# Fitting a nanobody to Na+/H+ antiporter subunit E

Charged and greasy side chains lie side by side at this site, spread over a loop, a strand and a helical stretch. Covering the greasy ones is generally favorable, but every polar group stripped of water along the way needs a new partner. That is the problem posed by our target, subunit E of a Na+/H+ antiporter from Betaproteobacteria.

Target sequence: MLHPAALVRLSLRFIAHCVLSGMATARIILRHRPARAGLVRLRTAPMSETGAAVLAALVSLTPGSSVIDIDPERREMLVHLLDLDSADATVAGIRRDFEPDVAALFPAGGRR

Starting nanobody: QVQLVESGGGLVQPGGSLRLSCAASGFTIDDHYMTWVRQAPGKGPEWIAVIYKDVEVLRTDSTKGRFTISRDNAKNTLYLQMTSLKPEDTALYYCAKREGLSPSKPFDYRGPGTQVTVSS

Folding the sequences together gives this model.
Amino acid sequence: MLHPAALVRLSLRFIAHCVLSGMATARIILRHRPARAGLVRLRTAPMSETGAAVLAALVSLTPGSSVIDIDPERREMLVHLLDLDSADATVAGIRRDFEPDVAALFPAGGRR
Amino acid sequence: QVQLVESGGGLVQPGGSLRLSCAASGFTIDDHYMTWVRQAPGKGPEWIAVIYKDVEVLRTDSTKGRFTISRDNAKNTLYLQMTSLKPEDTALYYCAKREGLSPSKPFDYRGPGTQVTVSS
């Protein structure tokens, strides 16, 4: 069953990430610095296929990142970033702010 | 002592392929982020890809998927397979050991590089 506190927490963190990512994107545009776009591959915590899809959606809906591919067998997610200079921070944010709650809400199950 | 030595560069025609090698000594490449970087004359360094634990963890869009990073742990060697080479790929290519994914972090060590020239 869903946990109301986890849903509220996840929703607030998502909104905060959208605001912060939007500000970071605006800063890049306003400062006219070149941004290096590219791909980052990260391994996710164990979770159901539904959980992986929810995590991918949360990441893709934040400005500056988009999930291109998911490999459930390897538990890998391929993320396109507008600015690779923030790759470490972006990966850390996903692991800190989204991944634990999504994994808890959609735990890995038995194979069907 | 830590040492990185690149090889495999040279002159190649447009559309050709090269495989660059980076022999590492003094440390095990499996335990570290390893990267390929190129620097064209008059330009700053451009990060191409990063590998960690046999997985390409970061790749720049600028090569449009034509370059593949890999490694051979038995030989402690890093590779860059380049295909569909274009004149704009002409640069000094070097490998480096780094602390993280972001291009803004300094390299721990880098090699002297191998020149790749793509010209008719």
């Amino acid at each position: 069953m869903l946990h109301p506190a986890a849903l509220v927490r996840l929703s607030l963190r998502f909104i905060a990430h959208c605001v912060l990512s939007g500000m970071a994107t605006a800063r890049i545009i306003l400062r006219h610095r070149p941004a290096r776009a590219g791909l980052v591959r990260l391994r996710t915590a164990p979770m159901s296929e539904t959980g992986a899809a929810v995590l991918a959606a949360l990441v893709s809906l934040t400005p500056g990142s988009s999930v291109i591919d998911i490999d459930p067998e390897r538990r890998e997610m391929l993320v396109h970033l507008l600015d690779l200079d923030s790759a470490d921070a972006t990966v850390a944010g996903i692991r800190r702010d989204f991944e634990p709650d999504v994994a808890a809400l959609f735990p890995a199950g038995g194979r069907r | 002592q830590v040492q990185l030595v690149e090889s495999g560069g040279g002159l190649v025609q447009p559309g050709g392929s090269l495989r660059l090698s980076c022999a590492a000594s003094g440390f095990t490449i499996d335990d570290h982020y390893m990267t390929w970087v190129r620097q064209a004359p008059g330009k700053g360094p451009e990060w191409i890809a990063v590998i960690y634990k046999d997985v390409e963890v970061l790749r720049t869009d600028s090569t449009k998927g034509r370059f593949t990073i890999s490694r051979d742990n038995a030989k402690n060697t890093l590779y860059l397979q380049m295909t569909s080479l274009k004149p704009e790929d002409t640069a000094l290519y070097y490998c480096a050991k780094r602390e993280g994914l972001s291009p803004s972090k300094p390299f721990d060590y880098r090699g002297p590089g191998t020149q790749v020239t793509v010209s008719s």

Residues are numbered sequentially along each chain, without an antibody numbering scheme. Every structure and outcome here is computed rather than measured, reflecting how a structure prediction model judges the interface. Each candidate is made from, and compared with, the best design so far, which we call the template.

## The CDR3 tip

What happens with arginine in place of the binder's Pro103, whose ring rests on target Leu84? The candidate ranks worse, and the template stays. No reliable arrangement of the two proteins emerges, so we can only infer that a long, flexible, charged residue is a poor substitute for a ring that restrains the loop.

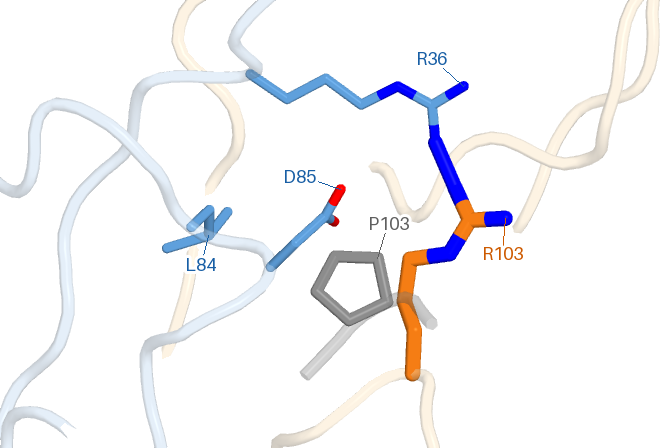
Arginine in place of binder Pro103, with the old side chain in gray, the new one in orange, and target Arg36, Leu84 and Asp85 in blue. In every panel, a dashed line is a polar contact in that particular model; the description keeps to bonds found in a majority of the models.

Next door, binder Ser102 lies against target Asp85 and hydrogen-bonds to the backbone there and at Asp88, as well as to the Asp88 side chain. How does asparagine in place of Ser102 fare? It ranks lower and is dropped, with no dependable pose to inspect. Both residues are polar, but the larger amide probably cannot reproduce the geometry of a small hydroxyl.

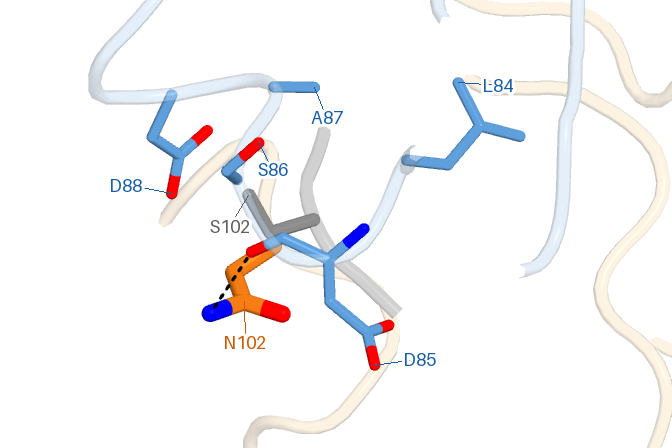
Asparagine in place of binder Ser102, beside the target stretch from Leu84 to Asp88.

What about two aromatics in the binder, tryptophan in place of Val57 in CDR2 and tyrosine in place of Leu101? The old residues use their backbones to hydrogen-bond with target Arg41 and Asp88, respectively. The modelled interface deteriorates, and neither mutation is kept. The nanobody's placement becomes uncertain, perhaps because of the added bulk, but we cannot blame either ring alone.

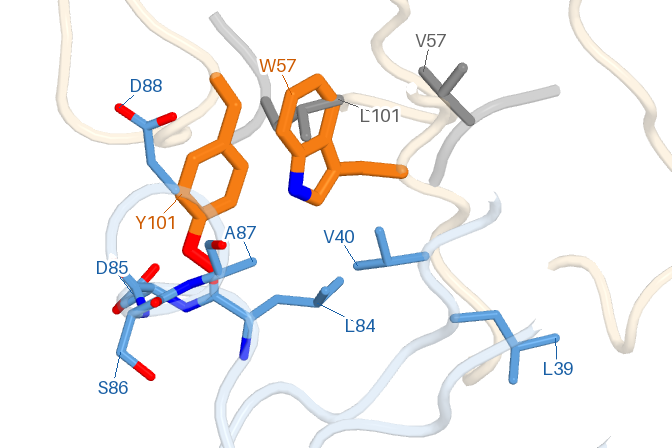
Tryptophan in place of binder Val57 and tyrosine in place of Leu101, with target Leu39, Val40 and Leu84 through Asp88.

## Behind the contact surface

Binder Tyr52 and Phe107 make no consistent contact with the target. What should we expect from lysine in place of Tyr52 together with leucine in place of Phe107? This candidate ranks better and becomes the template.

Neither new residue holds a contact either, but the nanobody shifts. Its Trp47 moves from target Arg36 to Leu84, while its Asp54 settles against target Arg43 and forms a salt bridge with target Arg95. Binder Val55 and Glu56 give up their original contacts with target Arg41. The mutations presumably act indirectly, by changing how the loops sit, and their contributions cannot be separated.

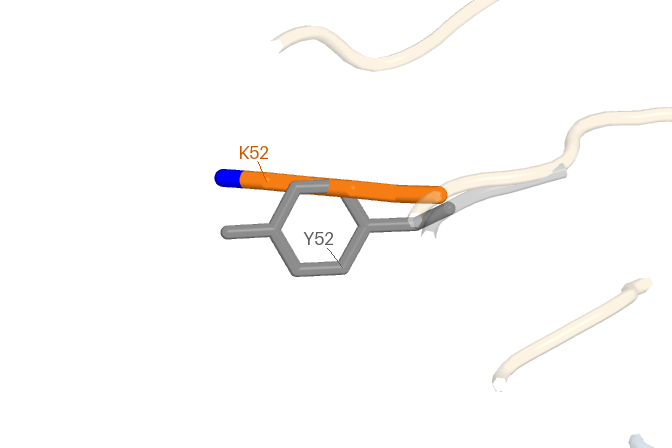
Lysine in place of binder Tyr52, with the old binder laid onto the new pose and no target residue near enough to draw.

## CDR3 and the neighboring CDR2 positions

Binder Leu101 now lies against target Ala87, Asp88 and Val91, with a hydrogen bond from its backbone to Asp88. What does tryptophan in place of Leu101 do? The modelled interface improves, and the mutation joins the template. Tryptophan keeps the same partners and the hydrogen bond, while binder Val55 gains contact with target Leu42. The broad indole ring likely covers this helical patch more fully than leucine does.

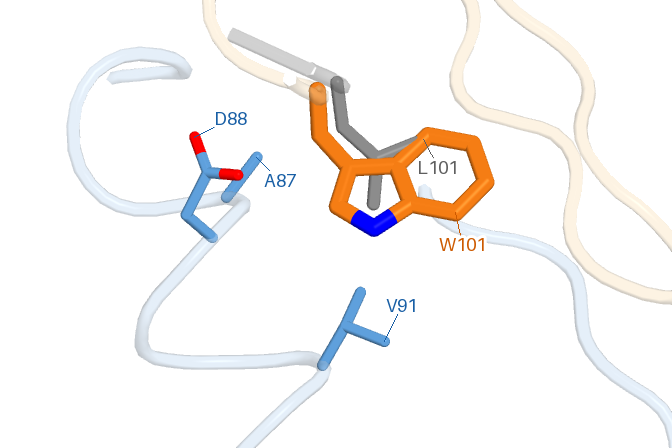
Tryptophan in place of binder Leu101, with target Ala87, Asp88 and Val91.

And histidine in place of binder Gly100, which only grazes target Asp88? The candidate ranks far worse and is set aside. It has no trustworthy pose to explain why. Glycine takes up little room and allows backbone angles that other residues resist, and the loop may need either property.

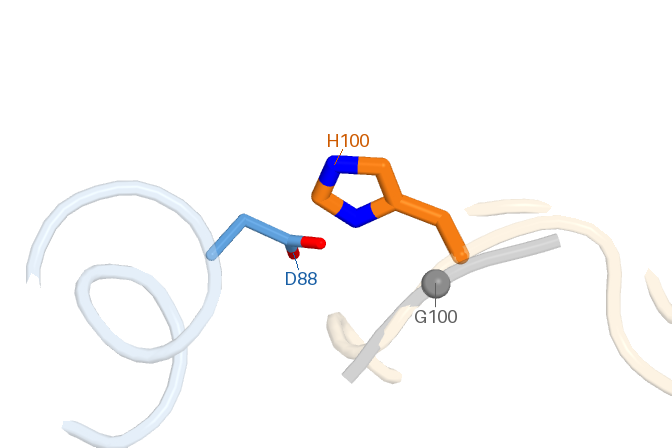
Histidine in place of binder Gly100 near target Asp88, with the variant laid onto the earlier design's pose.

In this template, binder Leu58 pairs backbone to backbone with target Leu39, and binder Ser102 still engages target Asp85 and Asp88. Where does a candidate land with isoleucine in place of Leu58 and tyrosine in place of Ser102? It ranks lower, so both are left behind. Isoleucine preserves the pairing, whereas tyrosine touches Asp85 but loses the hydrogen bonds to Asp88. Binder Trp101 also lets go of target Ala87, and binder Pro103 of target Leu84. This suggests that tyrosine crowds the tip, although isoleucine may contribute to the result.

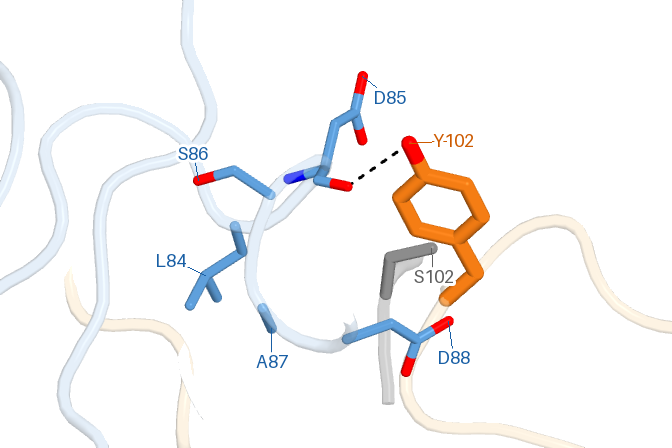
Tyrosine in place of binder Ser102, alongside target Leu84 through Asp88.

Binder Trp101 covers target Ala87, Asp88 and Val91, while binder Pro103 now meets target Arg36 and Leu84. What follows from histidine in place of Trp101 and valine in place of Pro103? The modelled interface deteriorates sharply, and the template is unchanged. With no reliable placement to examine, we can suspect a smaller, more polar ring at one position, a looser backbone at the other, or both.

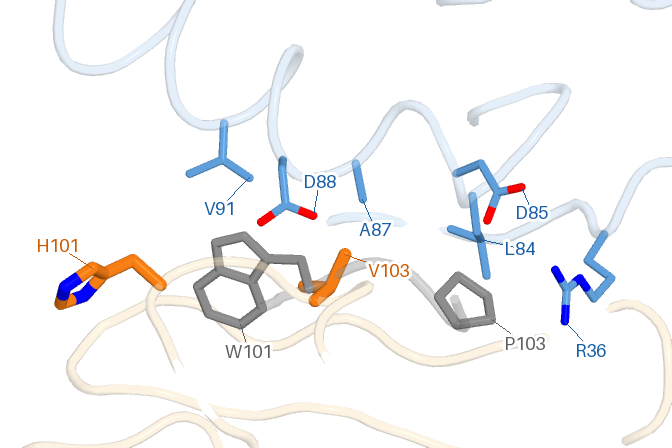
Histidine in place of binder Trp101 and valine in place of Pro103, laid onto the earlier design's pose near target Arg36, Leu84, Asp88 and Val91.

Binder Arg59 lies against target Arg36, bringing like charges together. How does isoleucine in place of Arg59 compare? It ranks worse, and arginine stays. Isoleucine keeps the Arg36 contact and adds one with target Leu84, so the contacts do not explain the result. Arginine's long, polar-tipped side chain may simply suit this position better than a hydrophobic one.

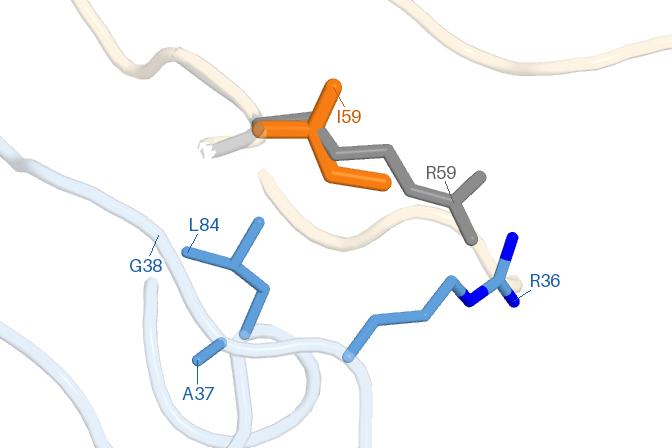
Isoleucine in place of binder Arg59, with target Arg36, Ala37, Gly38 and Leu84.

What of arginine in place of binder Ser102, which touches target Asp85 and hydrogen-bonds with target Asp88? The candidate ranks far lower and is discarded, its position on the target unresolved. Two nearby acids do not guarantee a home for a positive charge. Like asparagine and tyrosine, arginine is probably too large for a spot so close to the target's backbone.

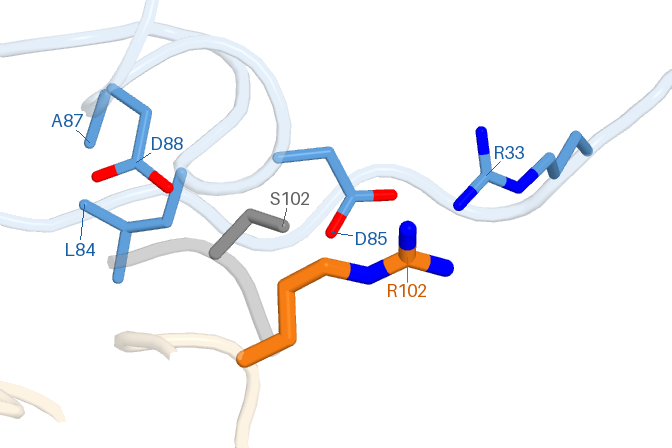
Arginine in place of binder Ser102, with target Arg33, Leu84, Asp85, Ala87 and Asp88.

Suppose we put leucine in place of binder Pro103, which leans on target Arg36 and Leu84. Which way does the ranking move? This candidate ranks far worse, so proline remains. Leucine merely brushes target Arg36 and Asp85. Farther off, binder Arg59 parts from target Arg36, and binder Thr60 loses its hydrogen bonds to target Ala37. Taken with the arginine and valine candidates, this suggests that proline's compact, rigid shape matters more than hydrophobicity alone.

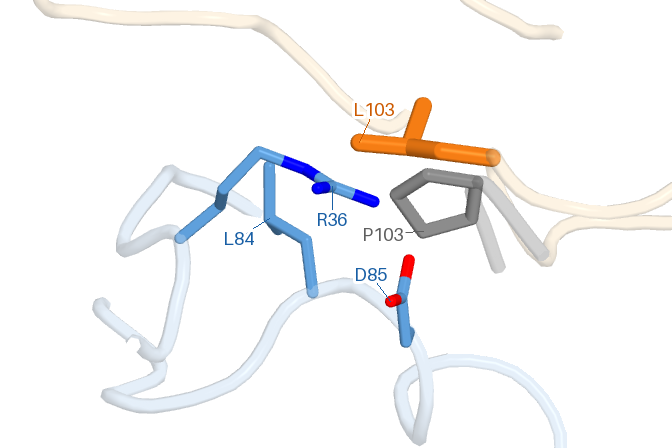
Leucine in place of binder Pro103, near target Arg36, Leu84 and Asp85.

At the base of CDR3, binder Arg98 has no lasting contact with the target. What comes of serine in place of Arg98? The candidate ranks higher and takes over as the template. Serine has no regular target partner either, so the contacts offer no explanation. Removing a bulky positive residue might help the loop settle, but that is conjecture.

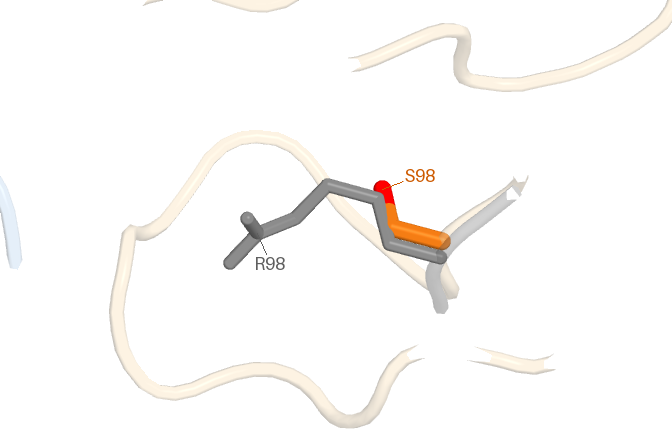
Serine in place of binder Arg98, with no target residue close enough to be shown.

## The CDR2 strand

Binder Arg59 still rests on target Arg36. What does tyrosine in place of Arg59 bring? The modelled interface deteriorates markedly, and the mutation is not kept. Tyrosine contacts target Leu84 instead of Arg36, while binder Trp47 loses its own contact with Leu84. Both replacements tried here reach toward that leucine, which may disturb the existing packing, with the larger ring apparently displacing Trp47.

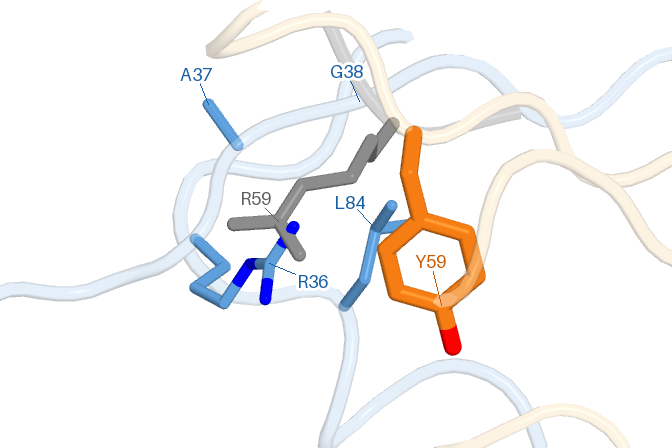
Tyrosine in place of binder Arg59, with target Arg36 through Gly38 and Leu84.

Binder Glu56 now pairs with the backbone of target Arg41, lies along that residue and forms a salt bridge with it. How does leucine in place of Glu56 perform? It ranks lower, and glutamate is retained. The backbone bond and the packing survive, but the salt bridge is gone, which points to the charge as a useful part of this contact.

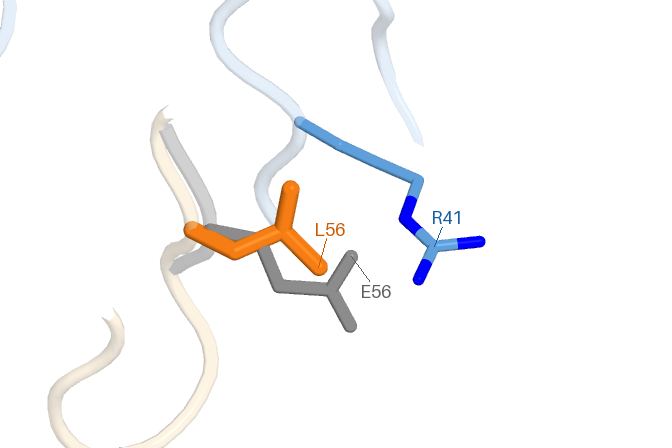
Leucine in place of binder Glu56, beside target Arg41.

What about isoleucine in place of binder Asp54, which touches target Arg43, bonds to its backbone and forms a salt bridge with target Arg95? The candidate ranks much worse and goes no further. No credible pose is found. A plausible reading is that a position near two arginines favors a negative charge, which a hydrocarbon cannot supply.

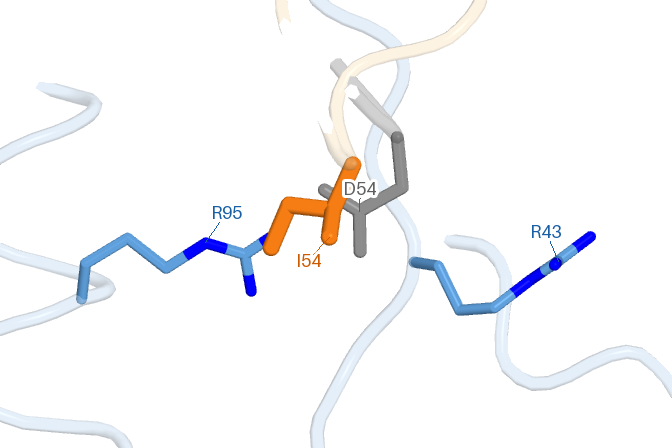
Isoleucine in place of binder Asp54, laid onto the earlier design's pose with target Arg43 and Arg95.

Take that same aspartate, with its two arginine partners, along with binder Leu58, the backbone partner of target Leu39. What results from serine in place of Asp54 and isoleucine in place of Leu58? The pair ranks far lower, and the template holds.

Serine only skims target Arg41, and isoleucine trades its backbone pairing for contact with target Val40 and Leu84. The backbone of target Arg41 now pairs with binder Val57 instead of Glu56, which forms a salt bridge with target Arg95. Binder Val55 leaves target Leu42 to hydrogen-bond with Arg41, and binder Val57 leaves target Val40. The strand seems to slip by one residue, toward its starting alignment. Losing the aspartate is a likely trigger, since the earlier Ile58 candidate keeps its pairing, but serine is never tested alone.

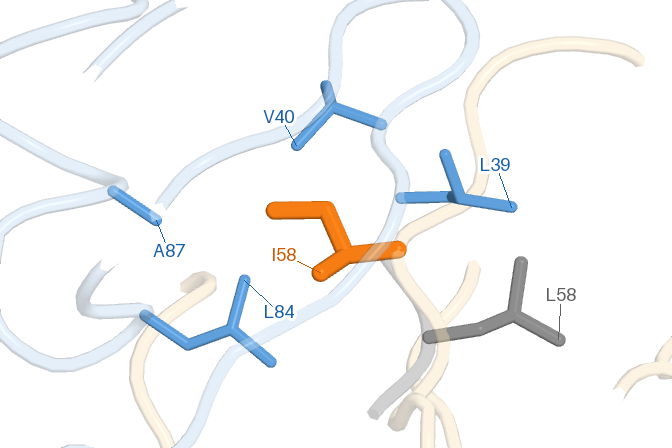
Isoleucine in place of binder Leu58, with target Leu39, Val40, Leu84 and Ala87.

Binder Val55 sits against target Leu42. What is the effect of tryptophan in place of Val55? The modelled interface deteriorates greatly, so valine stays. The indole reaches target Val40, Leu42, Ala87, Asp88 and Val91. Binder Tyr33 also gains a hydrogen bond to target Asp88, and binder Pro103 meets target Asp85. However, binder Val57 and Arg59 lose target Val40 and Arg36, respectively, and binder Thr60 loses its backbone pairing with target Ala37. The big ring appears to win its contacts by prying the strand away farther along.

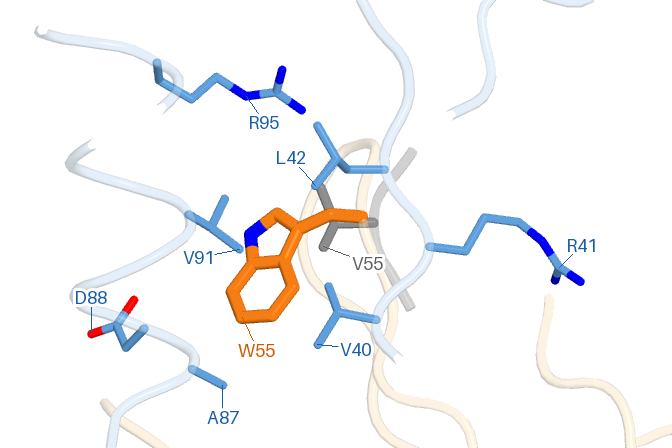
Tryptophan in place of binder Val55, among target residues including Val40, Leu42, Ala87, Asp88 and Val91.

How does the binder respond to tyrosine in place of Lys52, restoring the original residue, plus proline in place of Glu56? The lysine has no steady target partner, while the glutamate engages both backbone and side chain of target Arg41. This candidate ranks far worse and is dropped, with no convincing placement on the target. Proline has neither a charge nor a backbone NH to donate, which could break the pairing, but the restored tyrosine may also play a part.

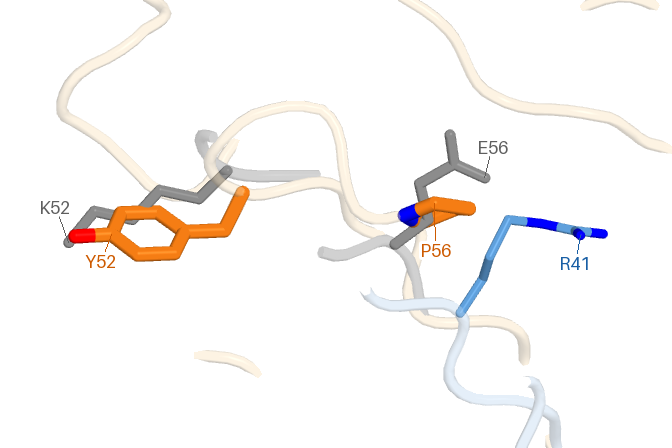
Tyrosine in place of binder Lys52 and proline in place of Glu56, laid onto the earlier design's pose with target Arg41.

Binder Val57 nestles against target Val40 and Leu84. What does one extra carbon do, with leucine in place of Val57? The candidate ranks lower and is not adopted. Leucine keeps Val40 but loses Leu84, which binder Arg59 now touches, and binder Ser102 loses its hydrogen bonds to the backbone of target Leu84 and Asp85. Valine's compact branching probably lets CDR2 and CDR3 seat at the same time.

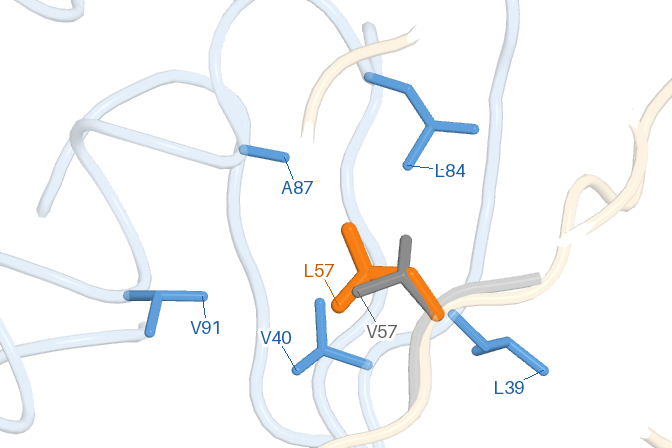
Leucine in place of binder Val57, with target Leu39, Val40, Leu84, Ala87 and Val91.

## The interface as a whole

The best design carries lysine in place of Tyr52, serine in place of Arg98, tryptophan in place of Leu101 and leucine in place of Phe107. It ranks far better than the starting nanobody, and its interface is predicted with confidence.

Final sequence: QVQLVESGGGLVQPGGSLRLSCAASGFTIDDHYMTWVRQAPGKGPEWIAVIKKDVEVLRTDSTKGRFTISRDNAKNTLYLQMTSLKPEDTALYYCAKSEGWSPSKPLDYRGPGTQVTVSS

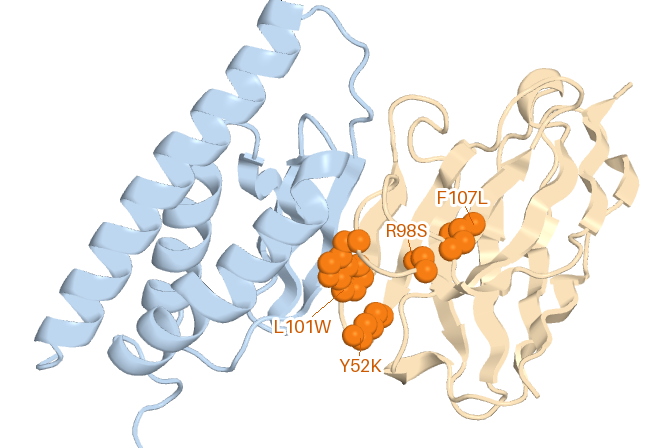
The whole final complex, with the target in pale blue, the binder in pale orange and the side chains that differ from the start as orange spheres.

So what does this target want? The predictions favor a binder strand laid along the target's own, with binder Asp54, Glu56, Leu58 and Thr60 pairing with the backbones of target Arg43, Arg41, Leu39 and Ala37, respectively. Acids are preferred at binder positions 54 and 56, opposite target Arg95 and Arg41. Compact valines suit binder positions 55 and 57, against target Leu42, Val40 and Leu84. Arginine is favored over the hydrophobic residues tried at binder position 59, with binder Trp47 resting on target Leu84.

In CDR3, the predictions favor glycine at 100, a broad tryptophan at 101 over target Ala87 and Val91, a small serine at 102 bonding to target Asp88 and the nearby backbone, and proline at 103. Away from the contact surface, they favor binder Ser98 and, as a pair, Lys52 and Leu107. They argue against enlarging the small residues of the tip, replacing its proline, removing the strand's acids, or adding bulk that gains local contacts at the expense of backbone pairing.